User: What surface does this minibinder cover on its target, a NUDIX domain-containing protein from Spirosomataceae?

Target: MKIRPAVAIIENEKILTMHYRYGGQDVYNLPGGNLEFGESLTLALTRELDEELGIKVEIGELMMVGEVHFPEPQKQTIHFIFEGQIIKGTPLLNPEHTSALAIRWIDIKELSSVNLYPNITKNLKEYLSGNLPDKYIGKLDQTWF

Starting binder: HPPPGPEWDDPDWKLDDPEIERQFLAALRDYARSGGADLAVLLELMEDYLARQREARARRRAQ

Predicted starting complex, target first:
């Protein structure tokens, strides 16, 4: 099982994503990365965002926790989704630290039309409207890659 | 960070103990359901999980 902290950075009703092309599909990831041993979640996120995007981010509240299950092999990733705010810099891909094709700000109203990873579109809308009943979502409906 | 896929690059993923995983998820679910969001508590839960799985993998390699 993998543990992945990630951040929801929202500006002007758009969420920051990183565009990947995987198996002929366009996939839009929330910025994040794997936790290194002895590293806090906040340090992991701030390190990854600096390495990949060259931004300094203030990490806020835990929004939700979700499970992405892979059918073959049977693996799962536990995503911890935090609020985040850019406090310095403008997002710019660093190709030495990421294989992402582009940065994309996606309108939250249009998220259901893209392949988001982790697929939190419904839960994010519930959270932002104050209607998320539990932070632990459980299994997410993720498109197989 | 590539998306996770069927080609995990962790060669030891099959050595994970399913019971340790289930216990971690139960603890995480209970903490999150209580409205818990303290990063220090979440890190402790994750560090405990990672430490237990490292020990379990070591036992399985020795067999």
């Amino acid at each position: 099982m993998k543990i992945r902290p990630a951040v929801a950075i929202i500006e002007n009703e758009k969420i920051l994503t990183m565009h990947y092309r995987y198996g002929g599909q366009d996939v839009y990831n929330l910025p994040g990365g794997n936790l290194e041993f002895g590293e806090s979640l906040t340090l992991a996120l701030t390190r990854e965002l600096d390495e990949e995007l060259g931004i300094k981010v203030e990490i806020g509240e835990l929004m939700m926790v979700g499970e992405v299950h892979f059918p073959e092999p049977q693996k799962q990733t536990i995503h911890f989704i935090f609020e985040g705010q850019i406090i310095k810099g403008t997002p710019l891909l660093n190709p030495e630290h990421t294989s992402a094709l582009a940065i994309r700000w996606i309108d939250i109203k249009e998220l259901s039309s893209v392949n988001l990873y982790p697929n939190i579109t419904k839960n994010l809308k519930e959270y932002l409207s104050g209607n998320l009943p539990d932070k632990y979502i459980g299994k997410l409906d993720q498109t197989w890659f | 960070h590539p998306p996770p896929g069927p080609e995990w690059d962790d060669p030891d993923w099959k050595l994970d103990d399913p019971e340790i995983e289930r216990q971690f998820l139960a603890a995480l679910r209970d903490y999150a359901r209580s409205g818990g969001a303290d990063l220090a508590v979440l890190l402790e839960l994750m560090e405990d999980y990672l430490a237990r799985q490292r020990e379990a993998r070591a036992r399985r390699r020795a067999q």

Reply: Its two helices cover a largely hydrophobic patch including target M1, I3, L35, L41, F80 and Y136, while its N-terminal loop reaches toward target K2, K75 and Y117. All structures and binding outcomes here are computed predictions, not measurements. Each mutant is compared with the parent sequence, the best design so far.

User: Does L39A make the binder less sticky?

Reply: Yes, it is predicted to be less sticky. Binder L39, in helix 2, has no steady target contact, and the mutant cannot be placed reliably, so contacts do not explain the loss. Leucine stays.

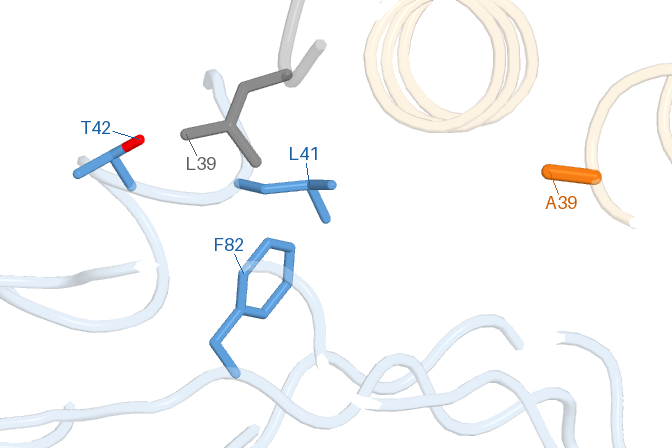
L39A overlaid on the parent pose, with the old side chain gray, the new one orange, and target L41, T42 and F82 blue. Each close-up shows one of several predicted models, with close polar atoms joined by dashes; the text goes by what most predictions agree on, which may be fewer bonds.

User: How do L43N and E47L compare with the parent sequence?

Reply: They probably outperform it by a wide margin, and both carry forward. In helix 2, N43 rests against target S40, where leucine only grazed target L41. L47 brushes target E39, whereas glutamate had no stable partner. Removing a negative charge near that acidic residue may help, but neither mutation is isolated.

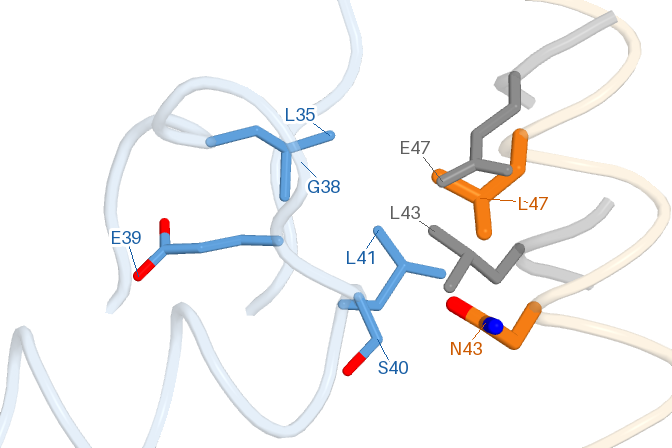
L43N and E47L with target E39, S40 and L41.

User: Is it correct that R54K outperforms the parent sequence?

Reply: No, predicted binding is on par. Lysine loses the arginine's packing against target F37, suggesting that this helix 2 contact is dispensable. Ties leave the parent sequence unchanged.

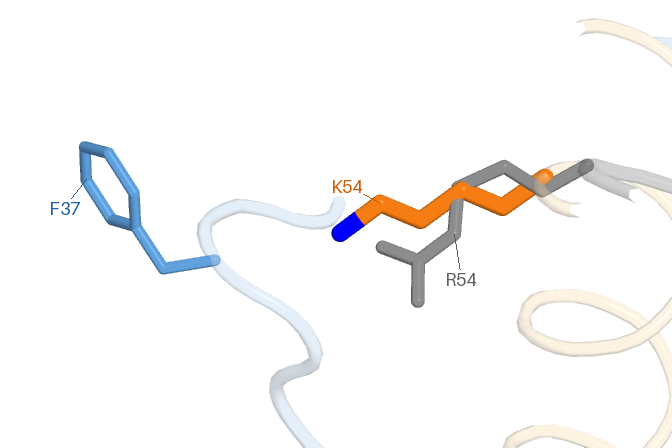
R54K with target F37.

User: With P4Y and L39W, does the binder become less sticky?

Reply: Yes, it is expected to, so neither is kept. Loop position 4 still meets target Y22 and adds W144. Tryptophan extends position 39 from target F82 to L41, T42 and I59, but binder A32 and G35 lose target K135. The added bulk may displace the helices, though either mutation could be responsible.

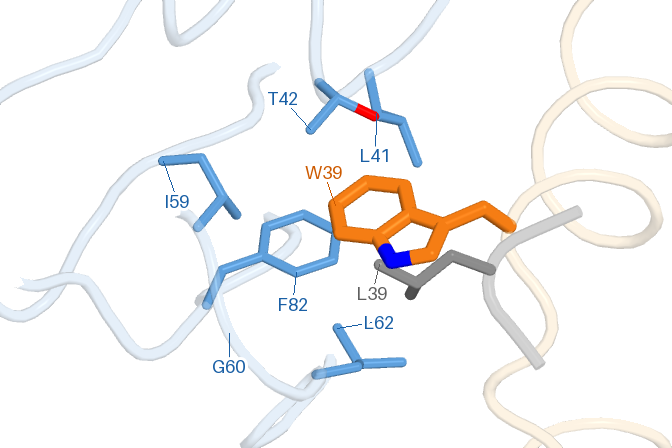
L39W with target L41, T42, I59 and F82.

User: Evaluate L25V with R54S.

Reply: This mutant probably matches the parent sequence. In helix 1, valine trades leucine's packing on target M1 and I78 for glancing contacts, while serine gives up target F37. Binder L50 gains target I3, possibly compensating.

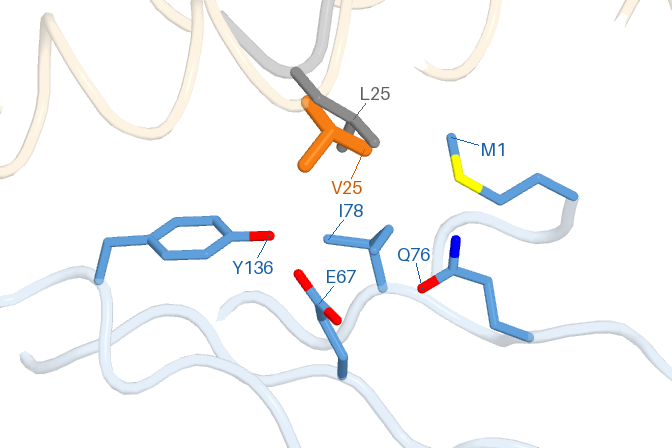
L25V with target M1, E67, I78 and Y136.

User: Do P6T and Y49I beat the parent sequence?

Reply: No, predicted binding is far worse, and both are dropped. Threonine skims target K2, N34 and Y117 from a previously unengaged loop position. In helix 2, isoleucine loses the tyrosine's contact with target M1. Binder L15 now engages target M1 and I3, while binder W13 loses target K75. This suggests an unfavorable rearrangement, attributable to neither mutation alone.

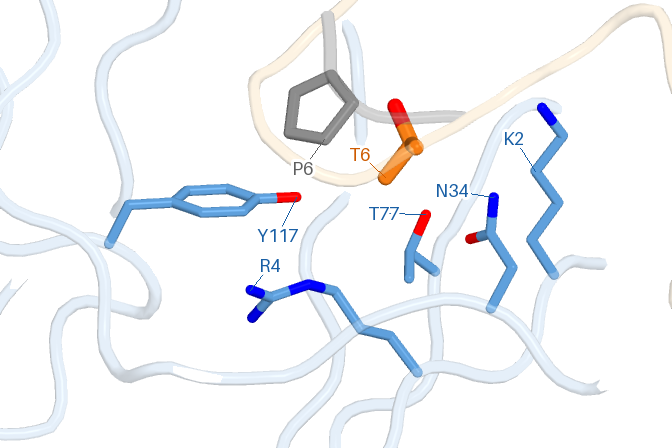
P6T with target K2, N34 and Y117, the old binder overlaid on the new pose.

User: Is the G35D, L47R mutant less sticky?

Reply: No, it is modelled as equally sticky. Between the helices, aspartate loses glycine's backbone hydrogen bond to target K135, and arginine loses leucine's faint contact with target E39. New packing of binder L50 against target I3, L35 and F37 may offset this.

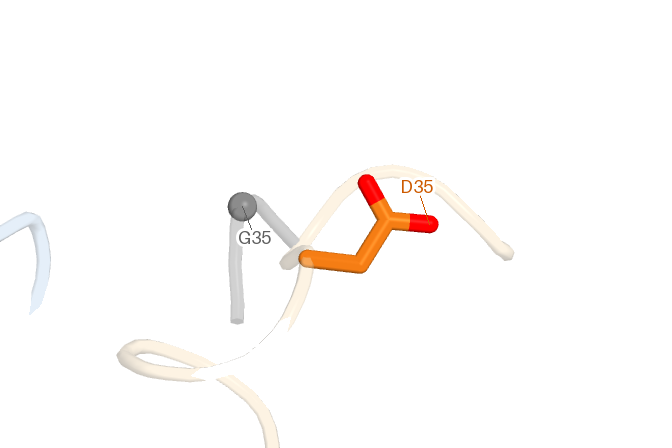
G35D, with no target residue near enough to draw.

User: How do E7K and R54F affect binding?

Reply: The mutant probably equals the parent sequence. Loop position 7 shifts its light contact from target K2 and K75 to F70. Phenylalanine, though aromatic, does not retain arginine's contact with target F37.

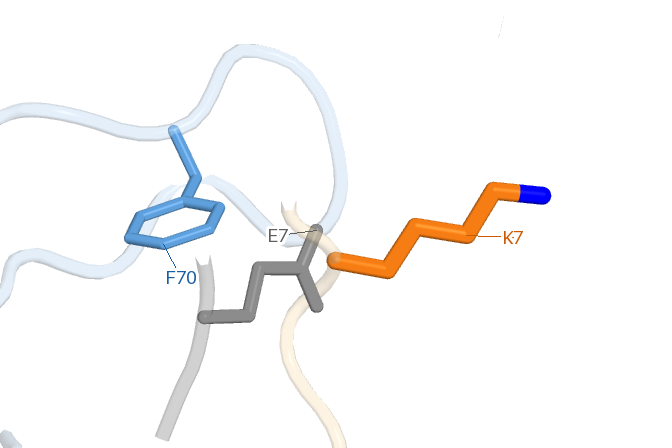
E7K with target F70, the old binder overlaid on the new pose.

User: Is it correct that M46S outperforms the parent sequence?

Reply: Yes, it is predicted to bind better, and it carries forward. Methionine in helix 2 packed against target I3, L35, L41 and F80, which serine scarcely reaches. Meanwhile, binder P2, L28 and L47 gain packing against target Y22, I78 and E39, respectively. A smaller side chain may let the surrounding interface settle.

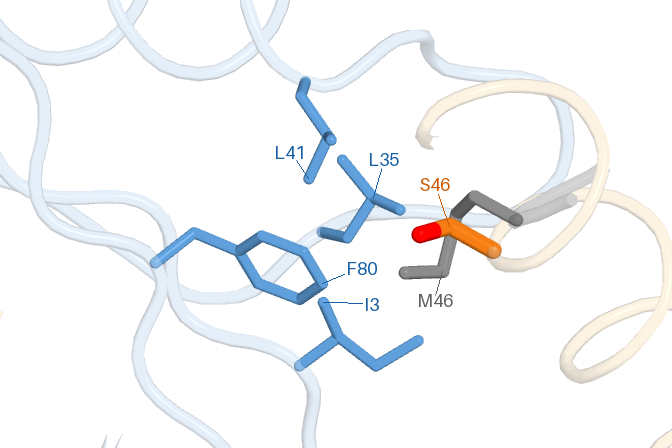
M46S with target I3, L35, L41 and F80.

User: Do E21A and R33E reduce stickiness?

Reply: No, computed stickiness is about the same. In helix 1, alanine loses glutamate's hydrogen bond to target Q76 and most contact with target M1. Position 33 stops brushing target D134. Gains elsewhere, including a hydrogen bond from binder N43 to target T42, may balance these losses.

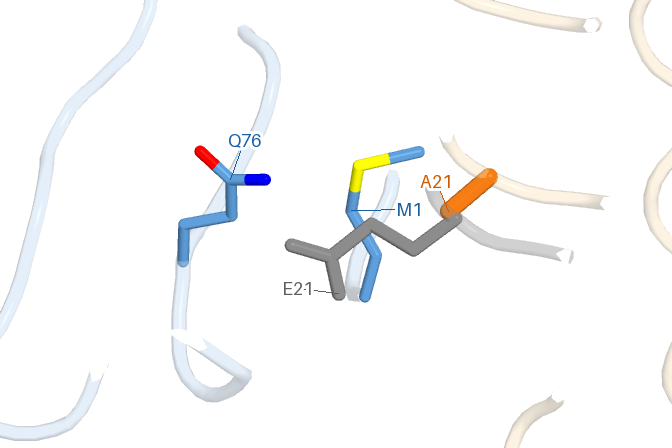
E21A with target M1 and Q76.

User: Evaluate E21T with R29M.

Reply: They probably match the parent sequence. Threonine retains target M1 but loses the bond to target Q76. Methionine, also in helix 1, lies against target Y136 as arginine did, suggesting this contact needs no charge.

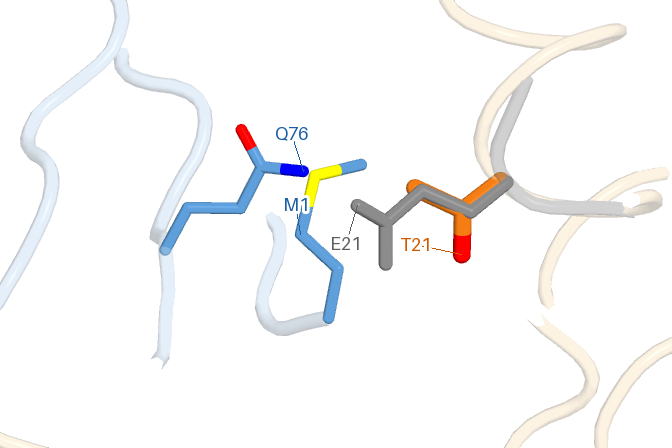
E21T with target M1 and Q76.

User: Do L25K and L39F improve on the parent sequence?

Reply: No, predicted performance is level. Lysine preserves leucine's packing and adds a salt bridge to target E67 and a hydrogen bond to target Q76. Phenylalanine keeps target F82 and adds neighbors including L41 and I59. However, binder E21, L28 and L47 lose contacts, perhaps cancelling the gains.

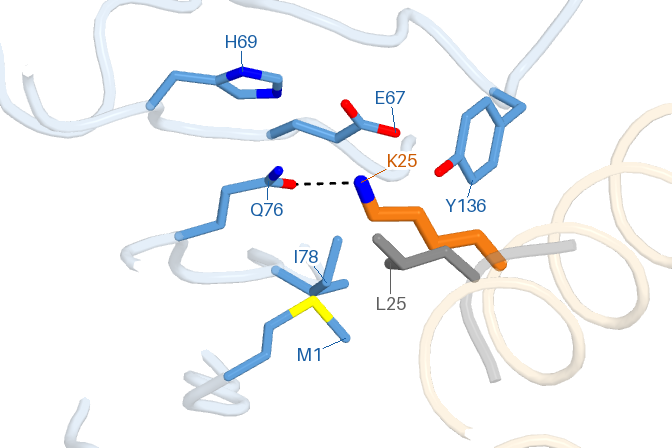
L25K with target M1, E67, Q76 and I78.

User: With P2F and P3L, is the binder less sticky?

Reply: No, it is expected to be equally sticky. Both loop positions keep their partners, with phenylalanine adding target N29 and Y117, and leucine adding target F145. Binder D10 and W13 lose packing, so the loop may simply redistribute its contacts.

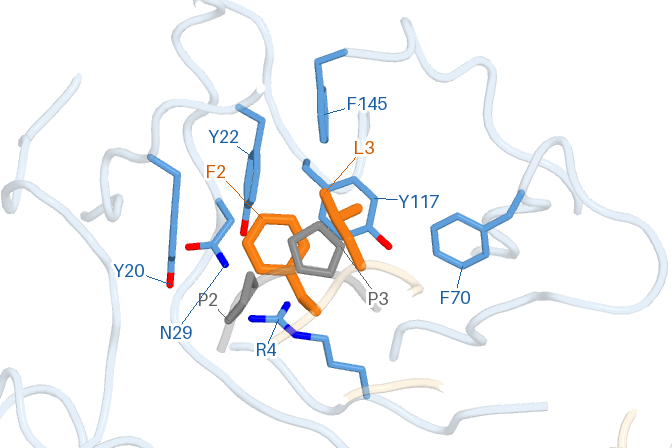
P2F and P3L with target Y20, Y22, N29, Y117 and F145.

User: How does A51V compare?

Reply: It probably ties with the parent sequence. In helix 2, valine sits against target F37, which alanine only grazed, but the extra hydrophobic contact brings no evident benefit.

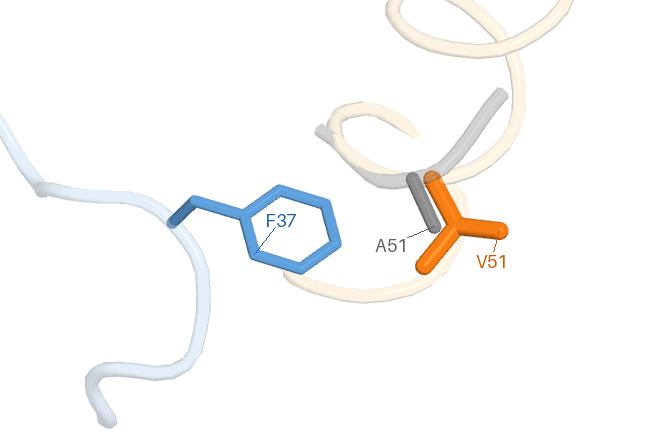
A51V with target F37.

User: Is it correct that L25Y with L47Q outperforms the parent sequence?

Reply: Yes, predicted binding improves, and both carry forward. Tyrosine retains leucine's contacts with target M1 and I78, adds target E67, and hydrogen bonds to target Q76. Where leucine 47 lay against target G38 and E39, glutamine hydrogen bonds to the backbone of target E36, G38 and E39. Its amide can both donate and accept, which plausibly suits this loop, though the benefit could come from either mutation.

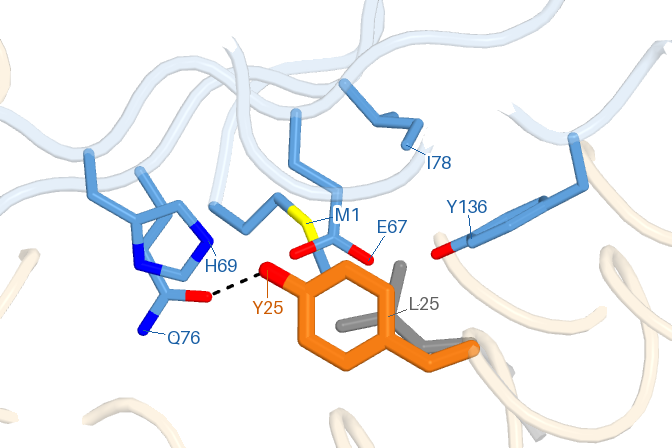
L25Y with target M1, E67, Q76 and I78.

User: Do R29I and Q47K make the binder less sticky?

Reply: Yes, it is modelled as less sticky, so neither is kept. Isoleucine preserves the contact with target Y136, but lysine exchanges glutamine's backbone bonds for packing against target S40. Binder E21 and Q53 also lose hydrogen bonds to target M1. These missing bonds may explain the decline, but the mutations are not separated.

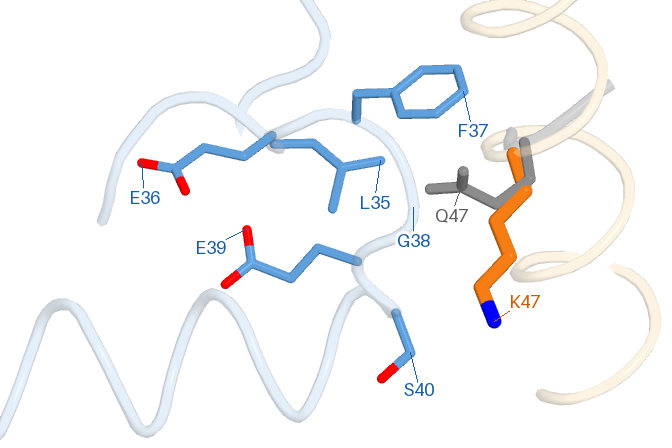
Q47K with target E36, G38, E39 and S40.

User: Which design is best overall?

Reply: The one carrying L25Y, L43N, M46S and E47Q, which is predicted to bind far better than the start, with a confidently modelled interface.

Final binder: HPPPGPEWDDPDWKLDDPEIERQFYAALRDYARSGGADLAVLNELSQDYLARQREARARRRAQ

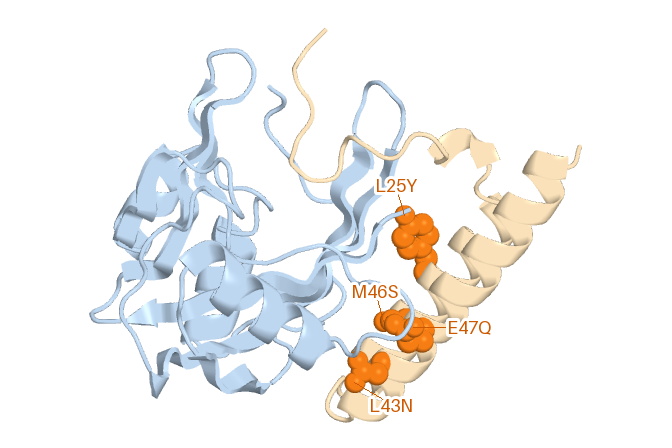
The final complex, with the target pale blue, the binder pale orange, and side chains that differ from the start as orange spheres.

User: What does this target want from a binder?

Reply: The predictions favor hydrophobic packing edged with hydrogen bonds. Aromatic binder F24, Y25 and Y49 surround target M1, while binder leucines 28, 39, 42 and 50 cover the patch containing target I3, L41, I78, F80 and F82. Small serine is preferred to methionine at binder position 46, the only gain traced to a single mutation. Paired mutations support neutral amides at binder 43 and 47, facing the target backbone, and tyrosine at 25, where it both packs and hydrogen bonds.

Binder positions 21 and 54 tolerate several side chains, and extra bulk at 2, 3 or 51 brings no predicted advantage. The predictions argue against alanine at 39 and, less certainly because each comes with another mutation, against tryptophan at 39, isoleucine at 49 and lysine in place of glutamine at 47.